The target was a DUF4326 domain-containing protein from Rhodobacterales, with the sequence: MTPRRIHWTRFEGKLPAGAKSIARPSRWGNPFRIGDPHPDHGHPMTRDDVVDLFADWIGRPEQQALRSLARPALAGHDLACSCPDGARCHGDGWLALLAAPDDGA

The starting binder was a nanobody of 124 residues: QVQLQQSGGGLVQAGGSLRLSCAASGRTDSIYDMGWFRQAPGKEREFVGGIDWYLGDTTYADSVRGRFTISRDDAKATVYLQMNSLKPEDTAVYYCATPYIPEGGNPNDYEFIWGQGTQVTVSS

The two are predicted to dock like this:
């Protein structure tokens, strides 16, 4: 089955079997916060902003070590965060990255 | 350490509104989520709703969806529960909570820190 991004919060009991949390404070969390000033434009960030910024940020050379840790920990698992079903989420960035072949494979 | 101080509550007629507050103090930079629970006499505590501190996502129990709204004031480290269209079955002690996750610990190994509780009574 193809891994999905699913909704879960710590208020809703145990994480579903086989899922991994990507919510803060885990190292897989989105460092960009809705409402904070956009680093390039200064306006309060929206969901689209924080998701777009995460997708760019996670792909940068500076995050290579994080990506290397993420593949064994997250690949093949549903990824859980607080985002509503159907909403854009930084988990979309993880799923896209982990679906791509590792160059060093 | 985080401490949670609640305010608001009281007695209201069915159909009325109340707003509860939960103010955090101490290590508020360790807050990732804030949630509301309630416990009616003789029943188990149930989840009411919560908010993700970074993403702003809100989640509500089916029994309150559309009637209750959670918001936050980031500068005051405070979460609010706006309760509209109140029903007698909403009568309960309401608690706010935040997960405590030890520094360097597993994010899945957490315990809730609880507010002191606020009585809400809805008369028919």
């Amino acid at each position: 089955m193809t891994p999905r991004r699913i909704h879960w919060t710590r208020f809703e009991g145990k994480l579903p079997a086989g899922a991994k949390s990507i919510a803060r404070p885990s190292r897989w969390g989105n460092p960009f916060r809705i409402g904070d000033p956009h680093p390039d434009h200064g306006h309060p960030m929206t969901r689209d902003d924080v998701v777009d910024l995460f997708a760019d940020w996670i792909g940068r050379p500076e995050q290579q070590a994080l990506r290397s840790l993420a593949r064994p920990a997250l690949a093949g698992h549903d990824l859980a965060c607080s985002c509503p079903d159907g909403a854009r989420c930084h988990g979309d960035g993880w799923l896209a990255l982990l679906a791509a072949p590792d160059d060093g494979a | 350490q985080v401490q949670l101080q609640q305010s608001g509550g009281g007695l209201v007629q069915a159909g009325g509104s109340l707003r509860l507050s939960c103010a955090a103090s101490g290590r508020t930079d360790s807050i990732y989520d804030m949630g509301w629970f309630r416990q009616a006499p003789g029943k188990e505590r149930e989840f009411v709703g919560g908010i993700d501190w970074y993403l702003g996502d809100t989640t509500y129990a089916d029994s309150v969806r559309g009637r209750f709204t959670i918001s936050r004031d980031d500068a005051k480290a405070t979460v609010y529960l706006q309760m509209n269209s109140l029903k007698p079955e909403d009568t309960a002690v309401y608690y706010c909570a935040t997960p405590y996750i030890p520094e360097g610990g597993n994010p899945n190994d957490y315990e809730f820190i609880w507010g002191q509780g606020t009585q809400v009574t809805v008369s028919s």

Residues were numbered sequentially along each chain, not by an antibody scheme. The site consisted mostly of loops and was rich in arginine. The binder's CDR1 and CDR3 loops faced target Arg10, Phe11, Arg24 and Pro25, while CDR2 reached target Arg33, Ile34, the helical Arg47 and the stretch from Ser82 to Pro84. All structures and effects on binding were computed predictions, plausible but never measured. Each mutant was made from, and compared with, the best design so far, termed the parent sequence.

Phe112Ile, in CDR3, was predicted to be unfavorable for binding the target. The phenylalanine had rested against target Phe11, and with isoleucine the binder could not be placed with confidence. A shorter, branched side chain was presumably a poor substitute for an aromatic ring.

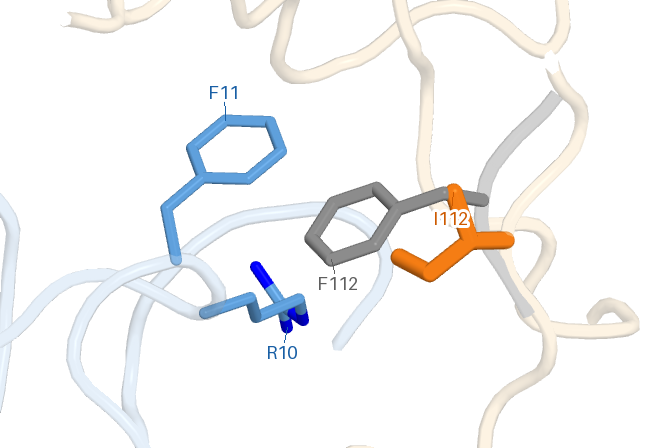
Phe112Ile is shown with the old side chain in gray, the new one in orange, and target Arg10 and Phe11 in blue. In every panel, a dashed line is a polar contact in that particular model; the text goes by what most predictions agree on, which may be fewer bonds.

Predicted affinity following Tyr32Arg, in CDR1, turned out lower. The tyrosine had lain against target Arg24 and Pro25, whereas the mutant had no reliable bound arrangement. A positive charge so near target Arg24 may have been repelled.

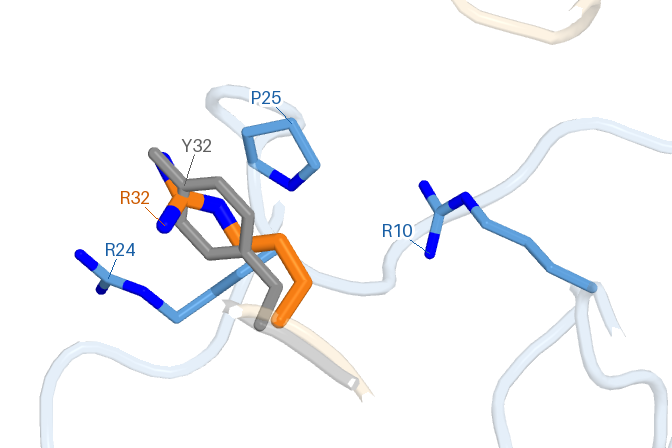
Tyr32Arg is shown with target Arg10, Arg24 and Pro25.

With Asp33Glu, in CDR1, the modelled complex seemed more tightly bound, and this mutant became the parent sequence. Glutamate preserved the aspartate's salt bridge to target Arg10 and its contact with target Phe11, but also packed against that arginine and hydrogen-bonded to its backbone. The extra methylene probably gave the same charge a better reach.

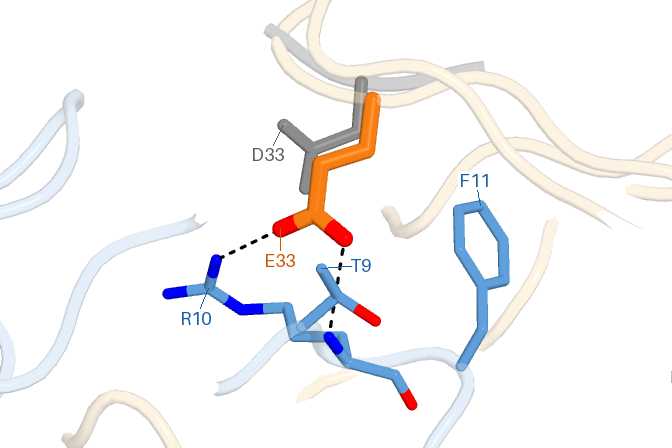
Asp33Glu is shown with target Thr9, Arg10 and Phe11.

Ile101Thr, in CDR3, probably improved binding according to the prediction, and was carried forward. Isoleucine had only packed against target Arg10 and Pro25. Threonine stayed against the proline and hydrogen-bonded to the arginine, suggesting that a small polar side chain suited this spot. Nearby, binder Gly104 gained a backbone hydrogen bond with target Pro25, although binder Glu33 and Pro107 lost hydrogen bonds to target Arg10.

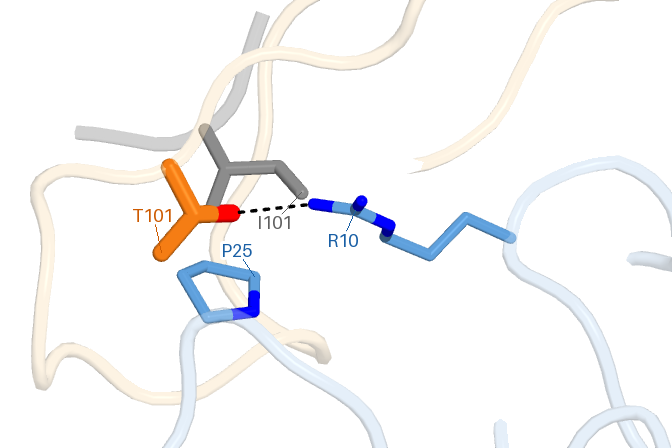
Ile101Thr is shown with target Arg10 and Pro25.

The Asn108Asp mutant was predicted to engage the target less strongly than the parent sequence did. This CDR3 asparagine had packed against target Leu15, which aspartate only grazed, perhaps because a charge was less welcome beside a hydrophobic residue. Binder Thr101 and Gly104 also lost their hold on target Arg10 and Pro25, and new hydrogen bonds elsewhere apparently did not compensate.

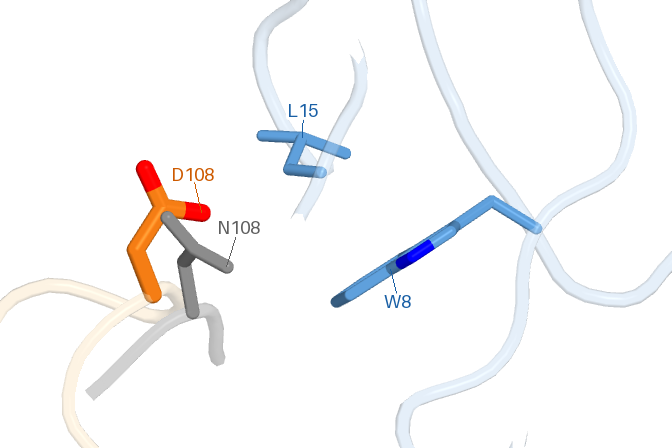
Asn108Asp is shown with target Trp8 and Leu15.

Pro107Glu, in CDR3, had an unfavorable computed effect on binding. Proline had sat against target Ser21 and Ser26, while glutamate left both and merely brushed target Arg10. The contacts of binder Thr101 and Gly104 again disappeared. The rigid proline may have maintained a loop shape that mattered more than an added negative charge.

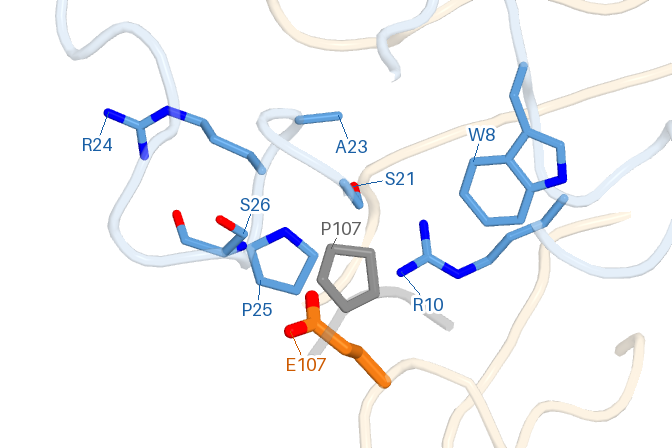
Pro107Glu is shown with target residues including Arg10, Ser21, Pro25 and Ser26.

Predicted affinity following Trp53Leu, in CDR2, turned out higher, and the edit entered the parent sequence. Tryptophan had made only glancing contact with target Arg33, whereas the leucine's backbone hydrogen-bonded to it. Since the side chain did not form that bond, the benefit may have come indirectly from removing a bulky, little-used ring.

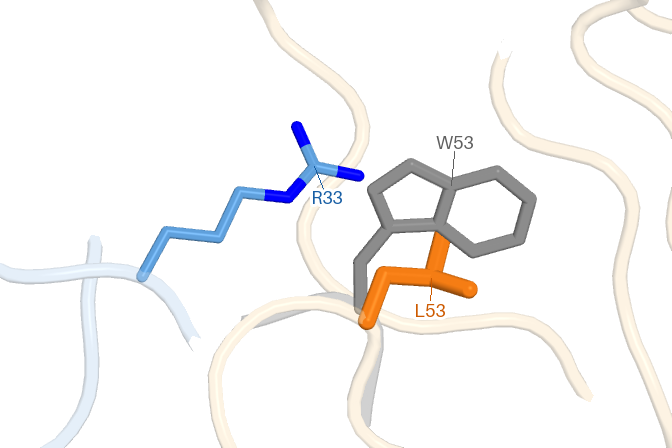
Trp53Leu is shown with target Arg33.

With Tyr110Arg, in CDR3, the modelled complex seemed more loosely bound. Like tyrosine, arginine packed against target Arg10 and hydrogen-bonded to its backbone, so the local contacts did not explain the result. The cost may have arisen along the loop, where binder Thr101 and Gly104 parted from target Pro25 and binder Glu103 lost a salt bridge to target Arg24.

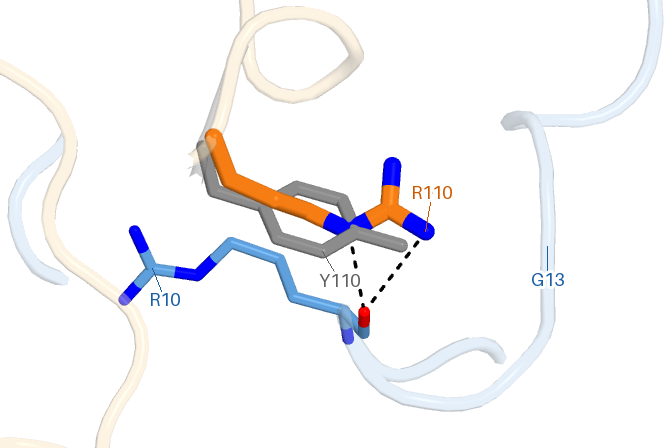
Tyr110Arg is shown with target Arg10 and Gly13.

Phe112Ile, repeated on the current parent sequence, was predicted to impair binding severely. The packing against target Phe11 vanished, and isoleucine found no stable partner. Binder Asn108 also came away from target Leu15. The setback in both backgrounds suggested a need for the ring's reach and flat surface.

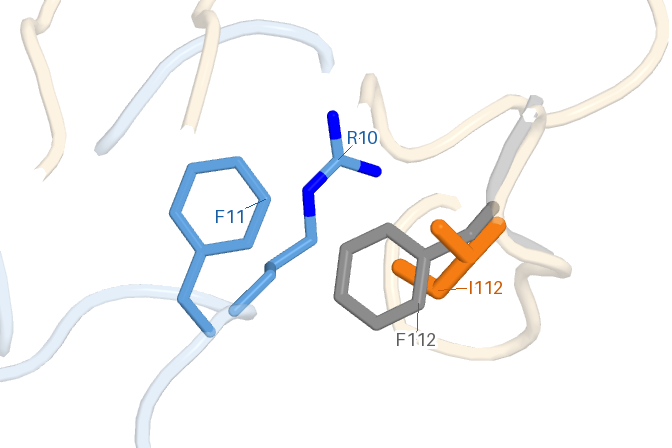
Phe112Ile is shown with target Arg10 and Phe11.

The Pro99Asp mutant was expected to engage the target far less strongly than the parent sequence did. This CDR3 proline had nestled against target Arg10 and Phe11, and no trustworthy complex emerged without it. Any attraction between aspartate and the arginine was presumably outweighed by lost nonpolar packing or backbone rigidity.

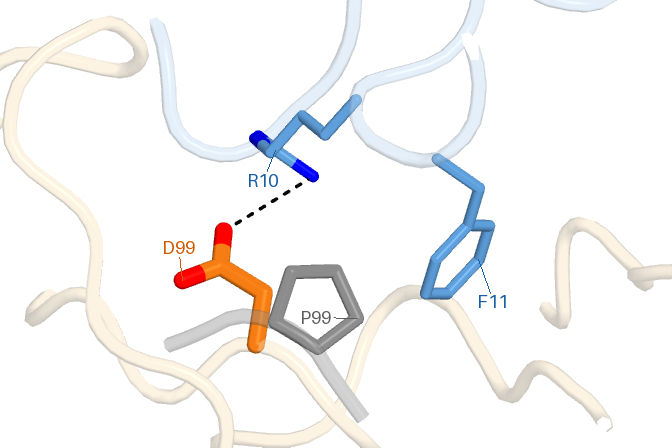
Pro99Asp is shown with target Arg10 and Phe11.

Glu103Thr, in CDR3, was unfavorable for predicted binding. Glutamate had formed a salt bridge with target Arg24, but the shorter, neutral threonine made no lasting contact. Binder Thr101 and Gly104 also lost target Pro25, so the charge pair may have helped to tether this part of the loop.

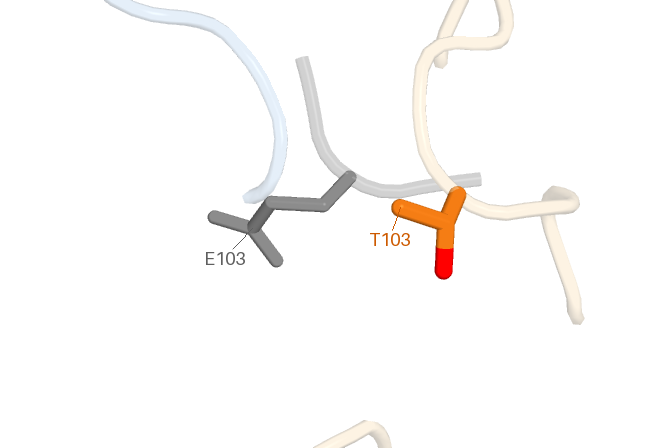
Glu103Thr is shown with the old binder laid onto the new pose and no target residue close enough to be drawn.

Computed affinity following Glu33Leu, in CDR1, turned out much lower. Leucine still packed against target Phe11 but could not form the salt bridge to target Arg10, and binder Thr101 lost its contacts as well. Together with the earlier aspartate, this suggested that the position needed a negative charge above all, with length as a refinement.

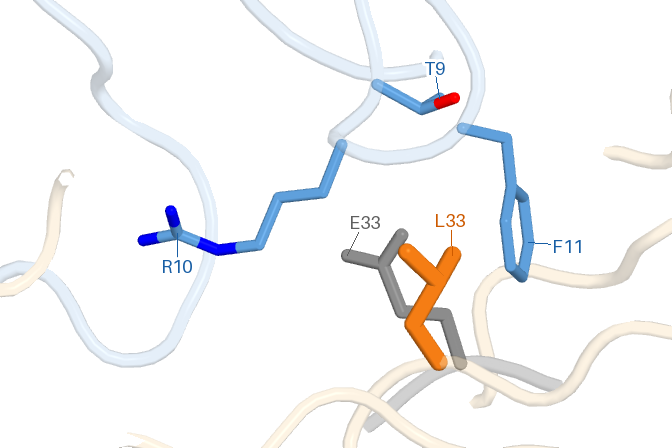
Glu33Leu is shown with target Thr9, Arg10 and Phe11.

With Leu55Tyr, in CDR2, the modelled complex seemed more tightly bound, and the mutant became the parent sequence. Leucine had offered only a backbone hydrogen bond to target Arg47. Tyrosine packed against target Arg47, Val50 and Cys83 and hydrogen-bonded to target Asn30 and His90, including the histidine's backbone. A ring tipped with a hydroxyl appeared to suit this mix of nonpolar and polar groups. Neighbouring binder Tyr54 also gained a hydrogen bond to target Arg24 and packing against target Phe32.

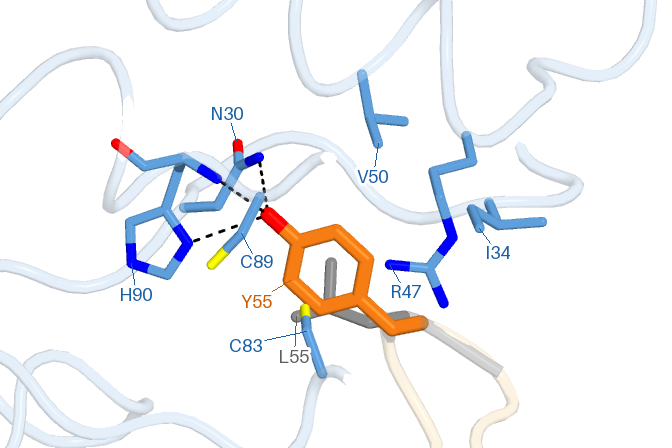
Leu55Tyr is shown with target residues including Asn30, Arg47, Val50, Cys83 and His90.

Asp57His, in CDR2, probably impaired binding as modelled. Aspartate had made a salt bridge to target Arg47 and a hydrogen bond to target Ser82. Histidine lost both, although it hydrogen-bonded to the arginine and packed against it and target Cys83 and Pro84. Broader packing seemed unable to replace the charge pair.

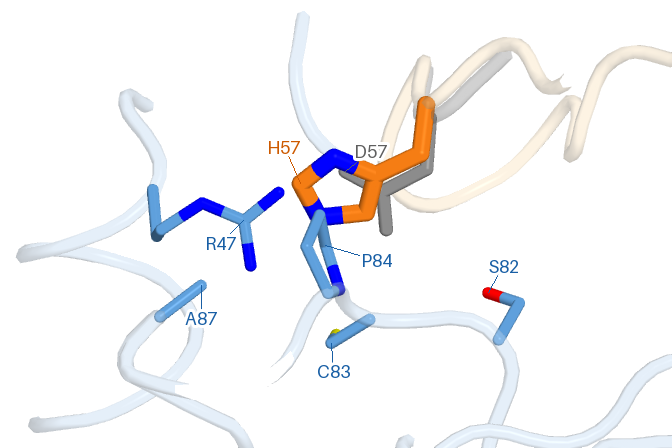
Asp57His is shown with target Arg47, Ser82, Cys83, Pro84 and Ala87.

The Tyr110Ser mutant was predicted to engage the target far less strongly than the parent sequence did. Serine hydrogen-bonded to target Arg10 but lacked the tyrosine's packing and its bond to that residue's backbone. As with arginine at this position, CDR3 lost contacts with target Arg24 and Pro25. Both mutants pointed to a role for the aromatic ring in positioning the loop.

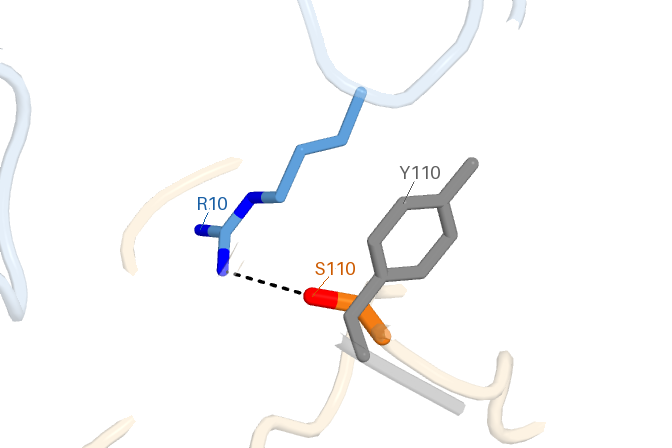
Tyr110Ser is shown with target Arg10.

Gly104Pro, in CDR3, was computed to be unfavorable for binding. Glycine had shared a backbone hydrogen bond with target Pro25, whereas proline only skimmed target Pro25 and Ser26. Proline's missing amide hydrogen and restricted backbone could each account for this. Binder Thr101 also lost its hydrogen bond to target Arg10.

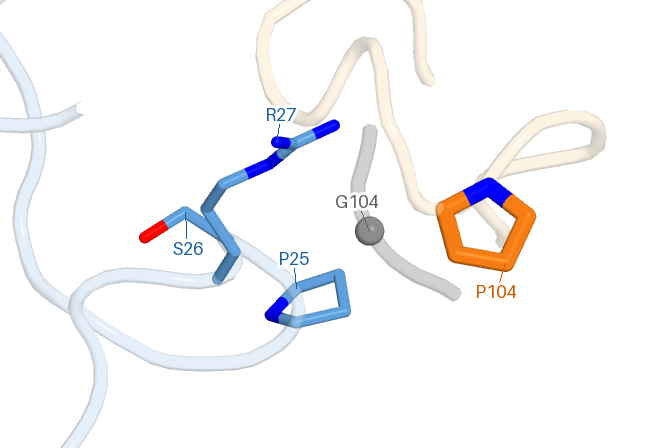
Gly104Pro is shown with target Pro25, Ser26 and Arg27.

Predicted affinity following Leu53Val, in CDR2, turned out essentially unchanged, and leucine was retained. Valine scarcely met target Arg33 and lacked the backbone hydrogen bond, while binder Tyr54 gained packing against target Pro31. That bond therefore seemed dispensable, and a modest side-chain size may better explain the earlier advantage over tryptophan.

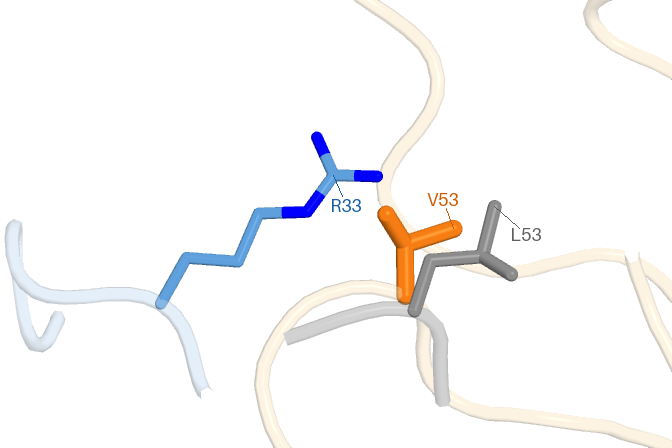
Leu53Val is shown with target Arg33.

With Tyr55Asp, in CDR2, the modelled complex seemed much more loosely bound. Aspartate made only marginal contact with target Ile34 and Ser82, giving up the tyrosine's packing and its hydrogen bonds to target Asn30 and His90. It was probably too short and too polar to fill this space, and it formed no salt bridge with nearby target Arg47.

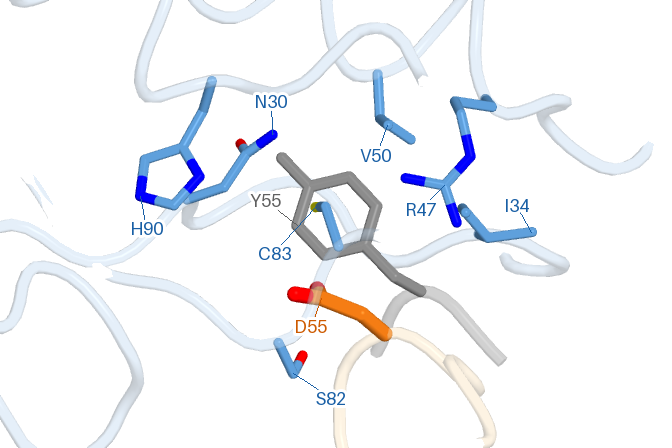
Tyr55Asp is shown with target residues including Asn30, Ile34, Arg47, Ser82 and His90.

The best design overall carried Asp33Glu/Trp53Leu/Leu55Tyr/Ile101Thr. It was predicted to bind far better than the starting nanobody, and its interface was modelled with confidence.

Its sequence was: QVQLQQSGGGLVQAGGSLRLSCAASGRTDSIYEMGWFRQAPGKEREFVGGIDLYYGDTTYADSVRGRFTISRDDAKATVYLQMNSLKPEDTAVYYCATPYTPEGGNPNDYEFIWGQGTQVTVSS

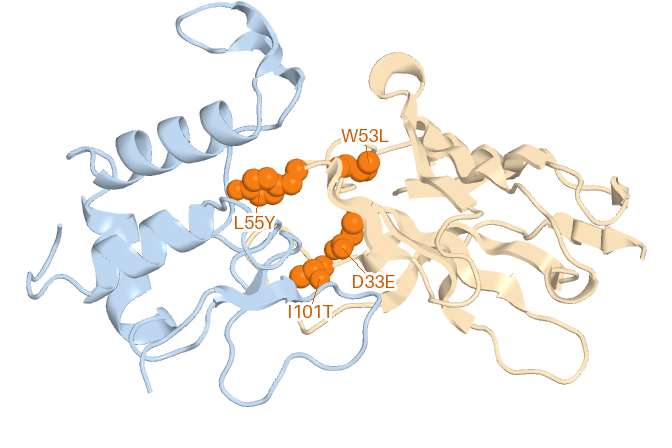
The whole final complex is shown with the target in pale blue, the binder in pale orange, and the side chains that differ from the start as orange spheres.

Taken together, the predictions favored a binder that met the target's arginines with precisely placed acids: binder Glu33 for target Arg10, binder Asp57 for target Arg47, and binder Glu103 for target Arg24. They also favored aromatic side chains, with binder Phe112 against target Phe11, binder Tyr110 against target Arg10, binder Tyr32 over target Arg24 and Pro25, and binder Tyr55 reaching target Asn30 and His90. Within the binder's CDR3, they preferred a small hydrogen-bonding threonine at 101 and the retention of Pro99, Gly104, Pro107 and Asn108, which probably helped to seat the loop. At binder position 53, leucine or valine sufficed, and tryptophan was better avoided.

The predictions disfavored removing the paired acids, replacing the aromatic rings with smaller side chains, and introducing arginine at binder position 32 or 110. They also disfavored adding negative charge indiscriminately. Despite the basic character of the site, acids at binder positions 55, 99, 107 and 108 all lowered predicted binding, in each case replacing a residue that had packed against the target.